The binder covers two exposed strand edges of Immunity protein 50 from Asticcacaulis, along with the loops at their ends. This surface offers backbone groups for hydrogen bonding, several aliphatic side chains and a tryptophan, and a scattering of charges.

Target sequence: MTETNEIDWTPVVQWFGHVPGFHDSEVVSIDLRRDPLPSVIRLRAFRMNADTDEKGYFRLDLHCLVTFTLSGVQDVELEGWNHQNALMGLEITKTGDVYRLDLDGAWGVQGFMTASHIAIELEPWSHEPALK

Starting minibinder, 71 residues: EEIVFENVYLVFEGKKAYIYDENDNLVLVAERDGKGLKIRPNPELIKIDEEVESALIEKEGDKRVLIVDFD

In silico complex, binder last:
């Protein structure tokens, strides 16, 4: 851990080989917690490969759950929420000592939050077939 | 203890994030209060005399739920 408020993308880079744009990722939960508790955003993400399956769809793999833990949350400018919450993208930027997480929503939730620190964790997650 | 609301949605207006239930009743507001985030419940719907600790919005199967936890 560094002595600065830098964003550590290490688990994401180790999983994907880079920081993806999170296109078509799905926001599955947002836990807003009062100061001084951190807030948490979780999303399902995956890799879209250039090759296609036998039906012509892009092959998806590396499915995971990405957890963003936001400490010292200041602004919460979020709207929407539905059964999909599919993103056009997700971006984290830093201006001064303030981090901003943008949810560029295609359907459902969209907007942004600001915080003094953002921590990133990732766990593998597989989409199970329809339940038996 | 916790309180659960179903099929909630968010509306942002006036620098505040509002959460409404499926009947369009305001459940709570998340807003900046000085240096941090504060969650203010609607006393008509949430009659617990404790501070809201968390407002968890999640997708659980076919449901969209809000789980409100208190200190």
């Amino acid at each position: 851990m560094t002595e600065t408020n830098e964003i550590d993308w290490t688990p994401v880079v180790q999983w994907f080989g880079h920081v993806p744009g999170f296109h078509d990722s799905e926001v599955v939960s947002i836990d807003l917690r009062r100061d001084p508790l951190p807030s948490v955003i979780r999303l399902r993400a995956f890799r879209m490969n250039a090759d296609t399956d036998e039906k012509g769809y892009f092959r998806l793999d590396l499915h995971c759950l990405v957890t963003f833990t936001l400490s010292g949350v200041q602004d919460v400018e979020l709207e929407g929420w539905n059964h999909q919450n599919a993103l056009m993208g997700l971006e984290i930027t830093k201006t001064g000592d303030v981090y901003r997480l943008d949810l560029d929503g295609a359907w459902g939730v969209q907007g942004f939050m600001t915080a003094s620190h953002i921590a990133i964790e990732l766990e593998p997650w597989s989409h199970e077939p329809a339940l038996k | 203890e916790e309180i659960v609301f179903e099929n909630v949605y968010l509306v942002f207006e006036g620098k505040k994030a509002y959460i409404y239930d499926e009947n369009d009743n305001l459940v709570l507001v998340a807003e900046r209060d000085g240096k941090g985030l504060k969650i203010r419940p609607n006393p008509e719907l949430i009659k617990i005399d404790e501070e809201v600790e968390s407002a968890l919005i999640e997708k659980e199967g076919d449901k969209r739920v809000l789980i409100v936890d208190f200190d």

All structures here are predictions, and the verdicts on binding are computed from their interfaces rather than measured.

At the start, binder strand 6 pairs with the target's backbone from Val28 to Arg34, while binder strand 2 lies against target residues Val76 to Trp81. Each mutant carries two edits to the binder and is compared with the baseline, the best design up to that point.

The first mutant combines Ala17Gln and Ile57Leu. Ala17 in strand 3 just grazes target Val76 and Leu78, and Ile57 in strand 6 pairs its backbone with target Ile30 and rests on target Trp81. The edits are expected to reduce affinity sharply. No reliable pose emerges, so the new contacts are unknown, though a longer, polar glutamine may sit poorly beside two hydrophobic residues.

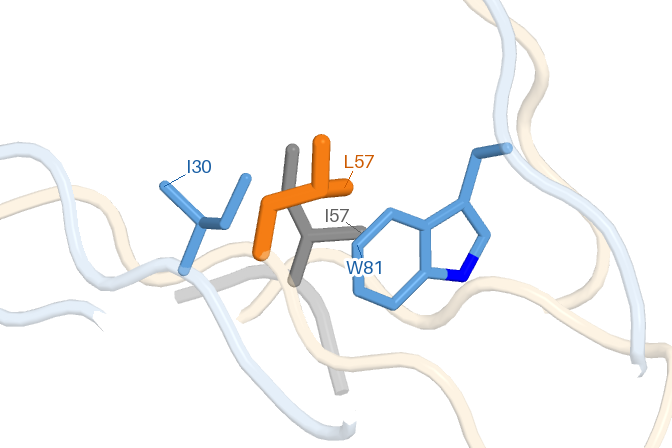
Ile57Leu overlaid on the baseline pose, with the old side chain gray, the new one orange, and target Ile30 and Trp81 blue. Only one of the repeated predictions is pictured each time, with dashes for its possible hydrogen bonds; the discussion ignores those that don't recur across predictions.

Leu37Ile comes with Arg64Asn. The binder's Leu37, in strand 5, bonds to the backbone of target Asp35 and touches target Val73 and Val76; Arg64, in strand 7, lies along target Trp81, Asn82 and His83. Strong destabilization of the complex is predicted, and the binder's placement is uncertain. Branching near the backbone at 37 or lost reach at 64 could be responsible.

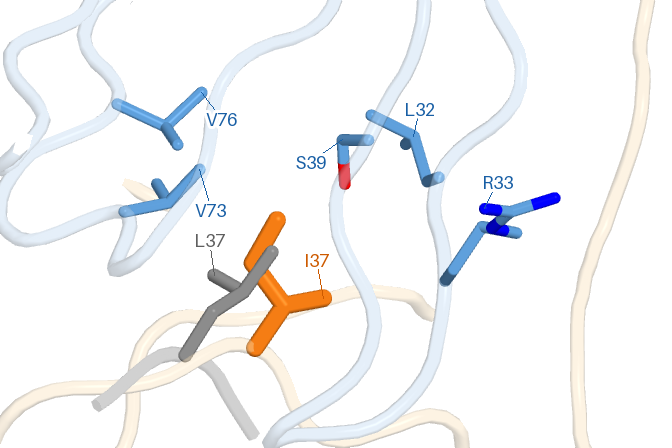
Leu37Ile among target Leu32, Arg33, Val73 and Val76.

Another mutant pairs Phe12Ser with Ile57Leu. Phe12 in strand 2 leans on target Val76 and Glu77, and Ile57 meets target Ile30 and Trp81. This pair is expected to enhance affinity, and both edits enter the baseline. Ser12 touches target Glu77 and Leu78, Leu57 keeps the old contacts while adding packing against target Ile30, and binder Lys15 now reaches target Glu77. A small polar residue may suit this acidic edge, and leucine may fit better beside the tryptophan. Since Ile57Leu is tolerated here, Ala17Gln looks the likelier problem in the first mutant.

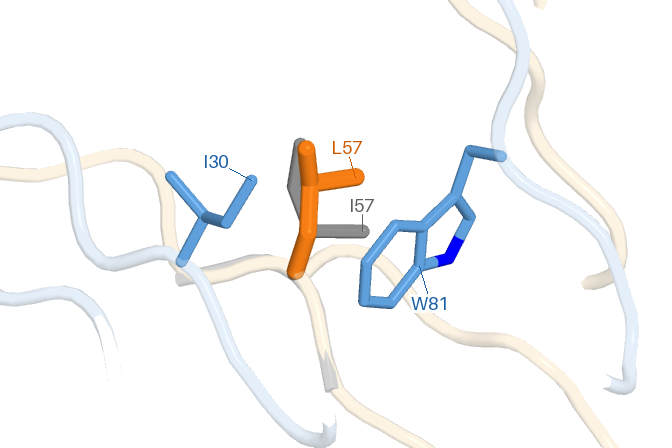
Ile57Leu beside target Ile30 and Trp81.

Ala55Ile and Leu57Val alter strand 6 residues whose backbones pair with target Leu32 and Ile30, respectively. The mutant is predicted to destabilize the complex severely and has no dependable pose. Both new residues generally favor strands, so fit is the more plausible difficulty: too much bulk at 55, or too little reach toward target Trp81 at 57.

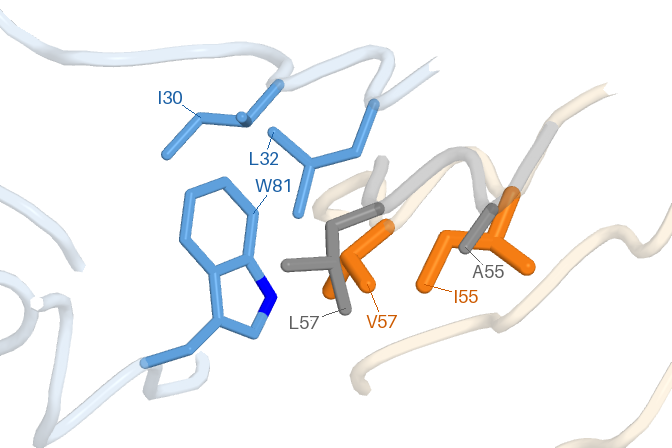
Leu57Val and Ala55Ile with target Ile30, Leu32 and Trp81.

Glu53Leu and Glu58Phe replace two acids in strand 6. Glu53 pairs its backbone with target Arg34 and touches the target's Leu37, while Glu58 only brushes target Val28, Ser29 and Trp81. Predicted affinity is about the same, and neither edit is kept. Leu53 preserves both contacts, and Phe58 settles against target Ser29. Neither negative charge appears essential, perhaps because the bond at 53 comes from the backbone.

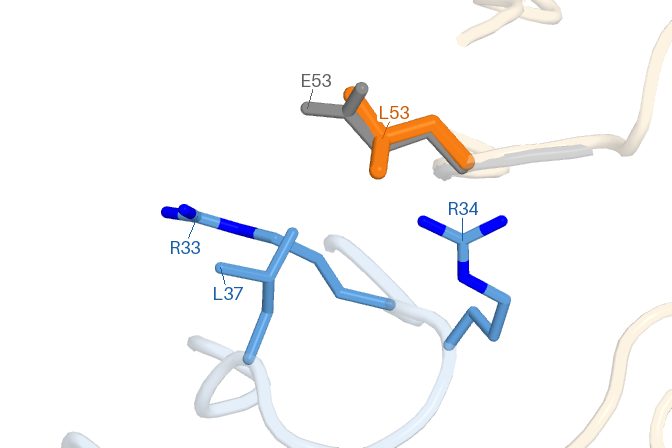
Glu53Leu near target Arg33, Arg34 and Leu37.

Ala55Gly with Leu57Asn returns to the positions paired with target Leu32 and Ile30. A large reduction in affinity is expected. The binder cannot be placed with confidence, but glycine could loosen the pairing strand, and asparagine would remove hydrophobic surface next to target Trp81.

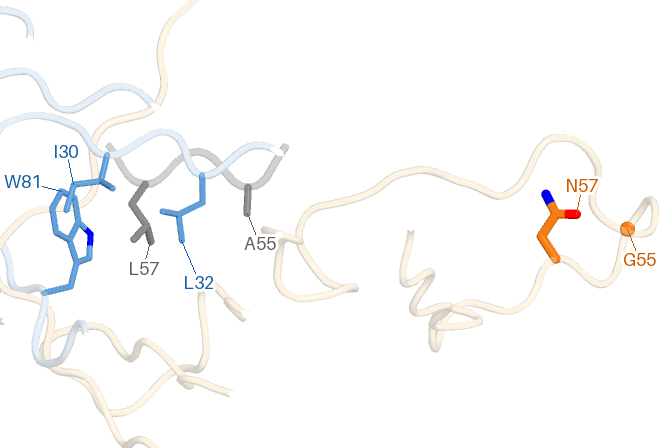
Leu57Asn and Ala55Gly overlaid on the baseline pose, with target Ile30, Leu32 and Trp81.

In the mutant Ser12Met with Leu56Thr, the outgoing serine touches target Glu77 and Leu78, and the outgoing leucine lies on target Asp31. Together the edits are predicted to destabilize the complex greatly. There are no trustworthy contacts to inspect; methionine may crowd the target's edge, or threonine may cover less than leucine does.

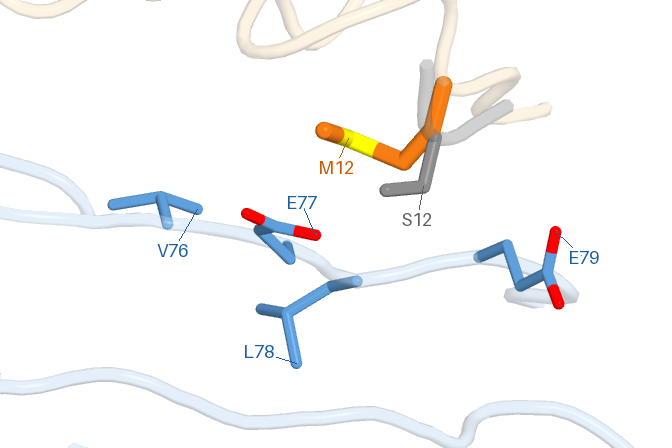
Ser12Met along target Val76, Glu77, Leu78 and Glu79.

Glu58Asp and Arg64Thr shorten two side chains. Glu58 has only glancing contact with target Val28, Ser29 and Trp81, and Arg64 in this baseline rests on target Trp81 and Asn82. The pair is predicted to stabilize the complex and is carried forward. The backbone of Asp58 hydrogen bonds to target Trp81, and Thr64 retains both packing partners, although binder Ile39 and Leu57 stop packing against target Leu32 and Ile30, respectively. The shorter residues may let the strands settle around the tryptophan, but their contributions cannot be separated.

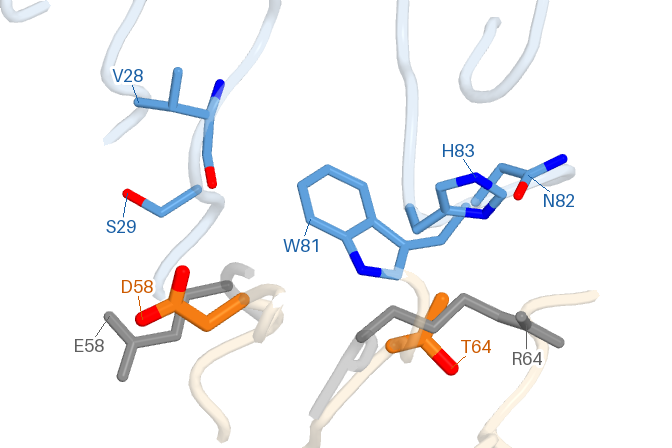
Arg64Thr and Glu58Asp with target Val28, Ser29, Trp81, Asn82 and His83.

Lys16Arg is joined by Glu51Gln. Lys16 in strand 3 scarcely reaches target Val76, and the loop residue Glu51 forms a salt bridge with target Arg34. Affinity is expected to be essentially unchanged, so the baseline stays. Arg16 remains peripheral, while Gln51 hydrogen bonds to target Arg34, which may make up for the lost charge pair.

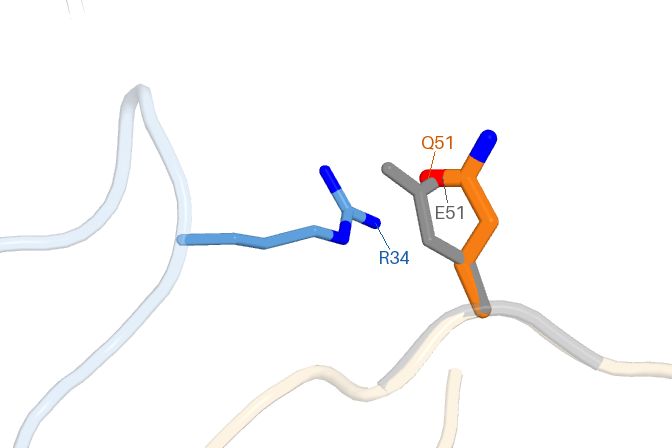
Glu51Gln next to target Arg34.

Glu51Leu and Ser54Asp change that same partner of target Arg34 and the serine lying against target Arg33. These edits are expected to reduce affinity heavily, and the pose is unresolved. Leucine offers neither the salt bridge of glutamate nor the hydrogen bond of glutamine. Aspartate, though attractive to arginine, is a poor strand former and may also contribute.

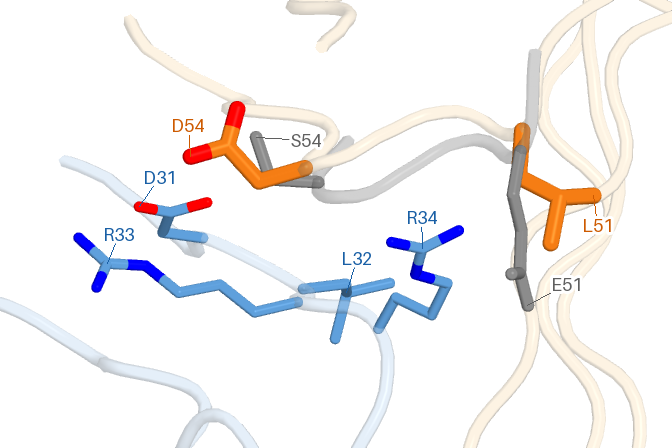
Ser54Asp and Glu51Leu along target Asp31, Leu32, Arg33 and Arg34.

Next come Leu37Glu and Thr64Phe. Binder Leu37 bonds to the backbones of target Asp35 and Val73 and nestles against target Val73 and Val76, while Thr64 touches target Trp81 and Asn82. The complex is predicted to be far less stable, with no clear binding geometry. Burying a charge among valines is a likely cost, and the large ring at 64 may fit badly.

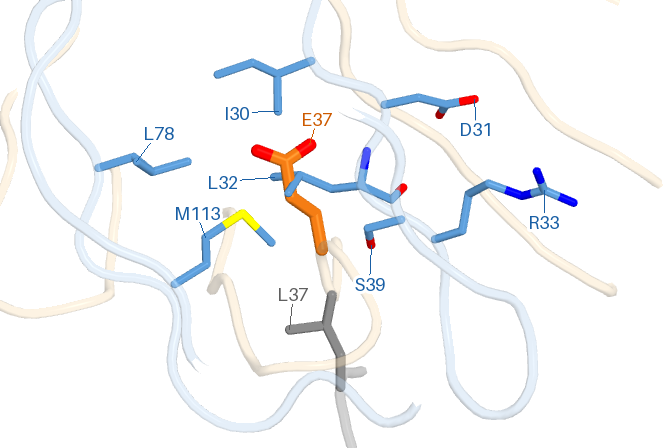
Leu37Glu overlaid on the baseline pose, with target residues including Ile30, Leu32, Leu78 and Met113.

Ala55Arg accompanies Asp62Glu. Ala55 pairs with the backbone of target Leu32, and Asp62, in a loop, lightly brushes target His83. Expected affinity falls steeply, and no convincing pose is found. Because the loop edit is conservative and peripheral, suspicion falls on arginine, which may lack room at 55.

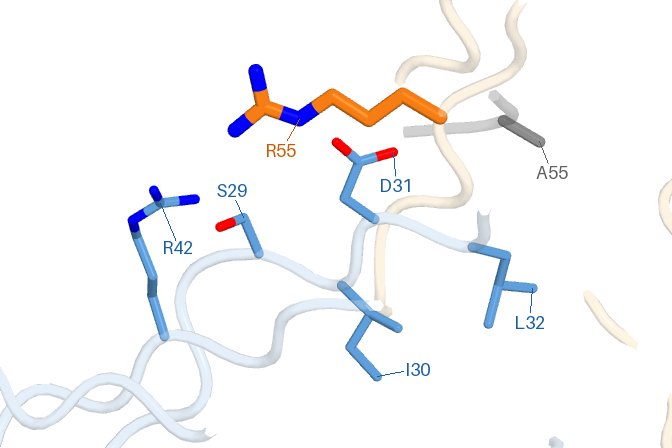
Ala55Arg overlaid on the baseline pose, near target Ile30, Asp31, Leu32 and Arg42.

Leu56Glu and Lys59Gly both lie in strand 6. Leu56 covers target Asp31, and Lys59 forms a salt bridge with target Glu26 and touches target His83. The mutant is predicted to destabilize the complex strongly. Glu56 puts a negative charge close to target Asp31, and Gly59 makes a backbone bond with target Val28 but loses lysine's contacts. Repulsion and the missing bridge probably outweigh the gains elsewhere, which include a salt bridge from binder Glu60 to target Arg44.

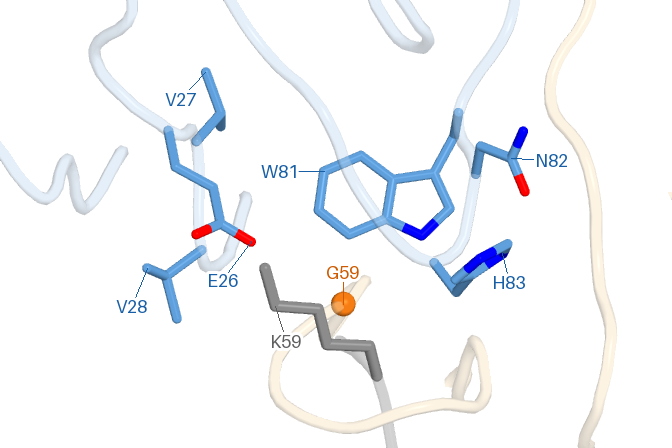
Lys59Gly with target Glu26, Val28, Trp81 and His83.

With Glu53Asn and Leu56Ala, the residues replaced are the glutamate contacting target Arg34 and Leu37 and the leucine over target Asp31. The pair is expected to reduce affinity. Asn53 keeps its backbone pairing and adds a hydrogen bond to target Arg34 but leaves the target's Leu37. Ala56 still touches target Asp31, and binder Asp58 loses its bond to target Trp81. Reduced packing may be the cause, consistent with the earlier tolerance of leucine at 53.

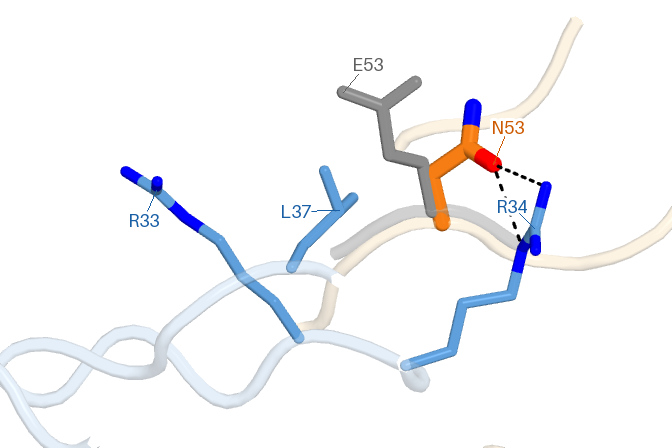
Glu53Asn near target Arg33, Arg34 and Leu37.

Ser12Phe and Leu57Ile restore two starting residues. Ser12 currently spans target Glu77 to Glu79, and Leu57 meets target Ile30 and Trp81. Marked destabilization of the complex is predicted. Ile57 makes the same contacts and Phe12 touches target Leu78 and Glu79, but binder Leu10 loses its hold on those two residues and its backbone bond to target Gly80. In this background, the ring seems to displace its strand 2 neighbor.

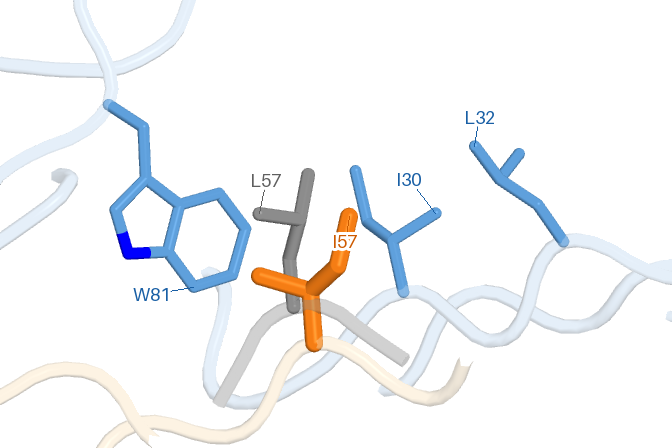
Leu57Ile with target Ile30, Leu32 and Trp81.

Val52Trp and Leu56Asn change a loop residue at the fringe of target Arg34 and the leucine on target Asp31. This mutant is expected to reduce affinity greatly. Its pose is too uncertain for contacts to explain why, although the bulk of tryptophan and the weak strand preference of asparagine are both candidates.

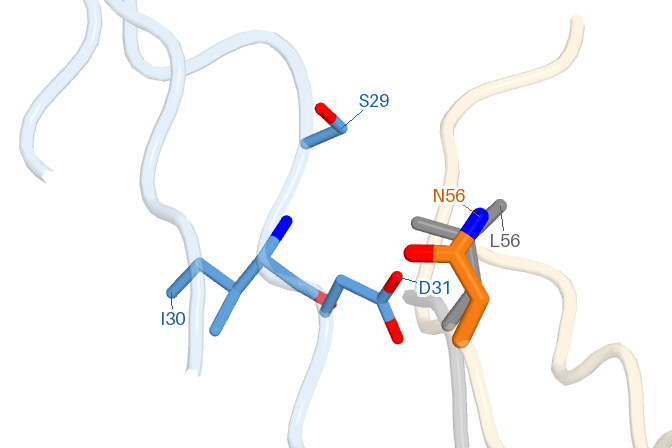
Leu56Asn overlaid on the baseline pose, beside target Ser29, Ile30 and Asp31.

Leu10Tyr is paired with Ile39Val. Leu10 sits against target Leu78, Glu79 and Trp81 and bonds to the backbone of target Gly80, while Ile39 in strand 5 touches target Arg33. The edits are predicted to destabilize the complex severely, leaving no credible docking. Tyrosine may be too large and polar for leucine's site, though the trimming at 39 could also matter.

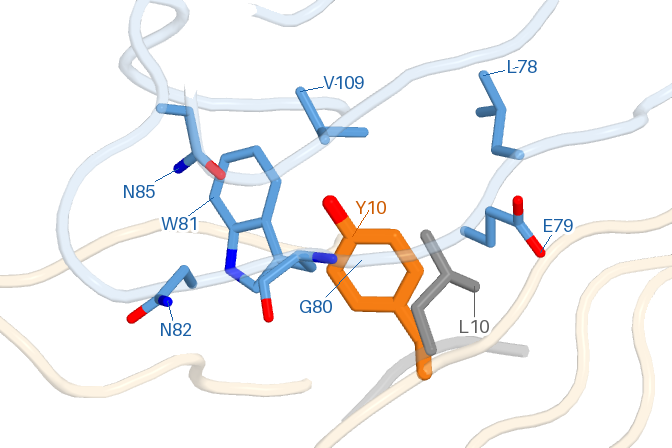
Leu10Tyr overlaid on the baseline pose, among target Leu78, Glu79, Gly80, Trp81 and Val109.

Leu57Ile and Asp58Glu affect neighbors that both engage target Trp81, the first by packing and the second through a backbone hydrogen bond. Lower affinity is expected. Ile57 keeps leucine's contacts, whereas Glu58 touches target Ser29 and loses the tryptophan bond. Binder Thr64 gains a hydrogen bond to target Trp81 but leaves target Asn82, suggesting that these conservative edits subtly worsen the fit around this loop.

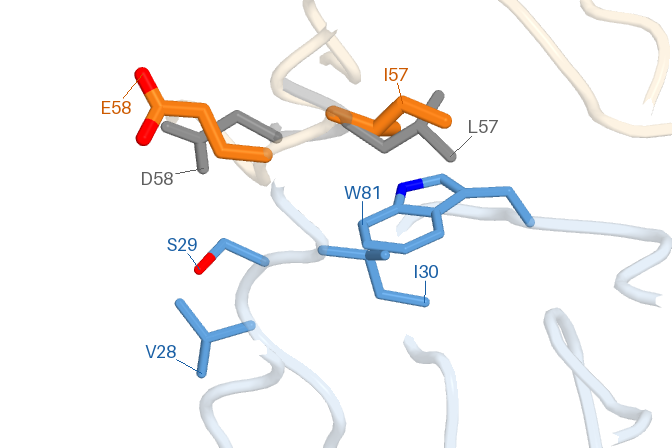
Leu57Ile and Asp58Glu with target Val28, Ser29, Ile30 and Trp81.

Leu56Ser and Leu57Met replace the leucines lying on target Asp31 and Trp81, respectively. The combination is predicted to destabilize the complex. Ser56 adds a hydrogen bond to target Asp31 and Met57 adds packing on target Ile30, gains that do not explain the result. Binder Asp58 again loses its bond to target Trp81, which may count for more.

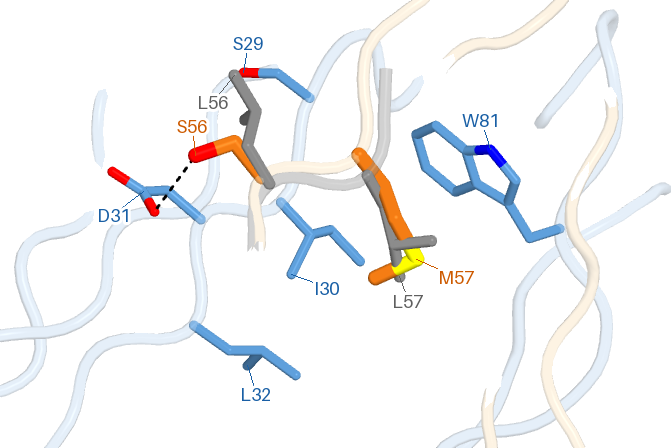
Leu57Met and Leu56Ser with target Ser29, Ile30, Asp31, Leu32 and Trp81.

The best design overall carries Phe12Ser, Ile57Leu, Glu58Asp and Arg64Thr. Its interface is modelled with confidence, and the four edits together are expected to enhance affinity greatly over the start.

Final sequence: EEIVFENVYLVSEGKKAYIYDENDNLVLVAERDGKGLKIRPNPELIKIDEEVESALLDKEGDKTVLIVDFD

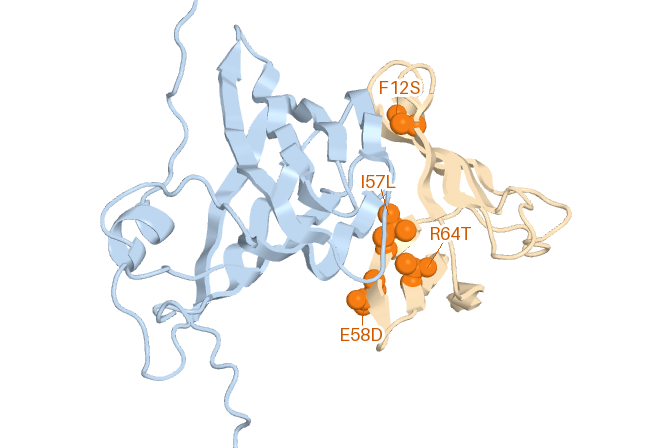
The final complex, with the target pale blue, the binder pale orange, and side chains that differ from the start as orange spheres.

The predictions favor a binder that engages both strand edges through its backbone: positions 53, 55 and 57 pair with target Arg34, Leu32 and Ile30, position 10 with target Gly80, and position 37 with target Asp35 and Val73. Side chain preferences are less certain because the edits come in pairs. In the binder, they point to leucine at 10, 37, 56 and 57, alanine at 55, and a small polar residue at 12, with Asp58 and Thr64 together beside target Trp81. They also favor lysine at 59 facing target Glu26, glutamate or glutamine at 51 for target Arg34, and a side chain at 53 that can pack against the target's Leu37.

The same predictions argue against bulky residues at binder positions 10, 12 and 55, glycine in strand 6, a charge at 37, and an acidic or shortened side chain at 56. Around target Trp81, they favor preserving the existing fit over adding contacts nearby.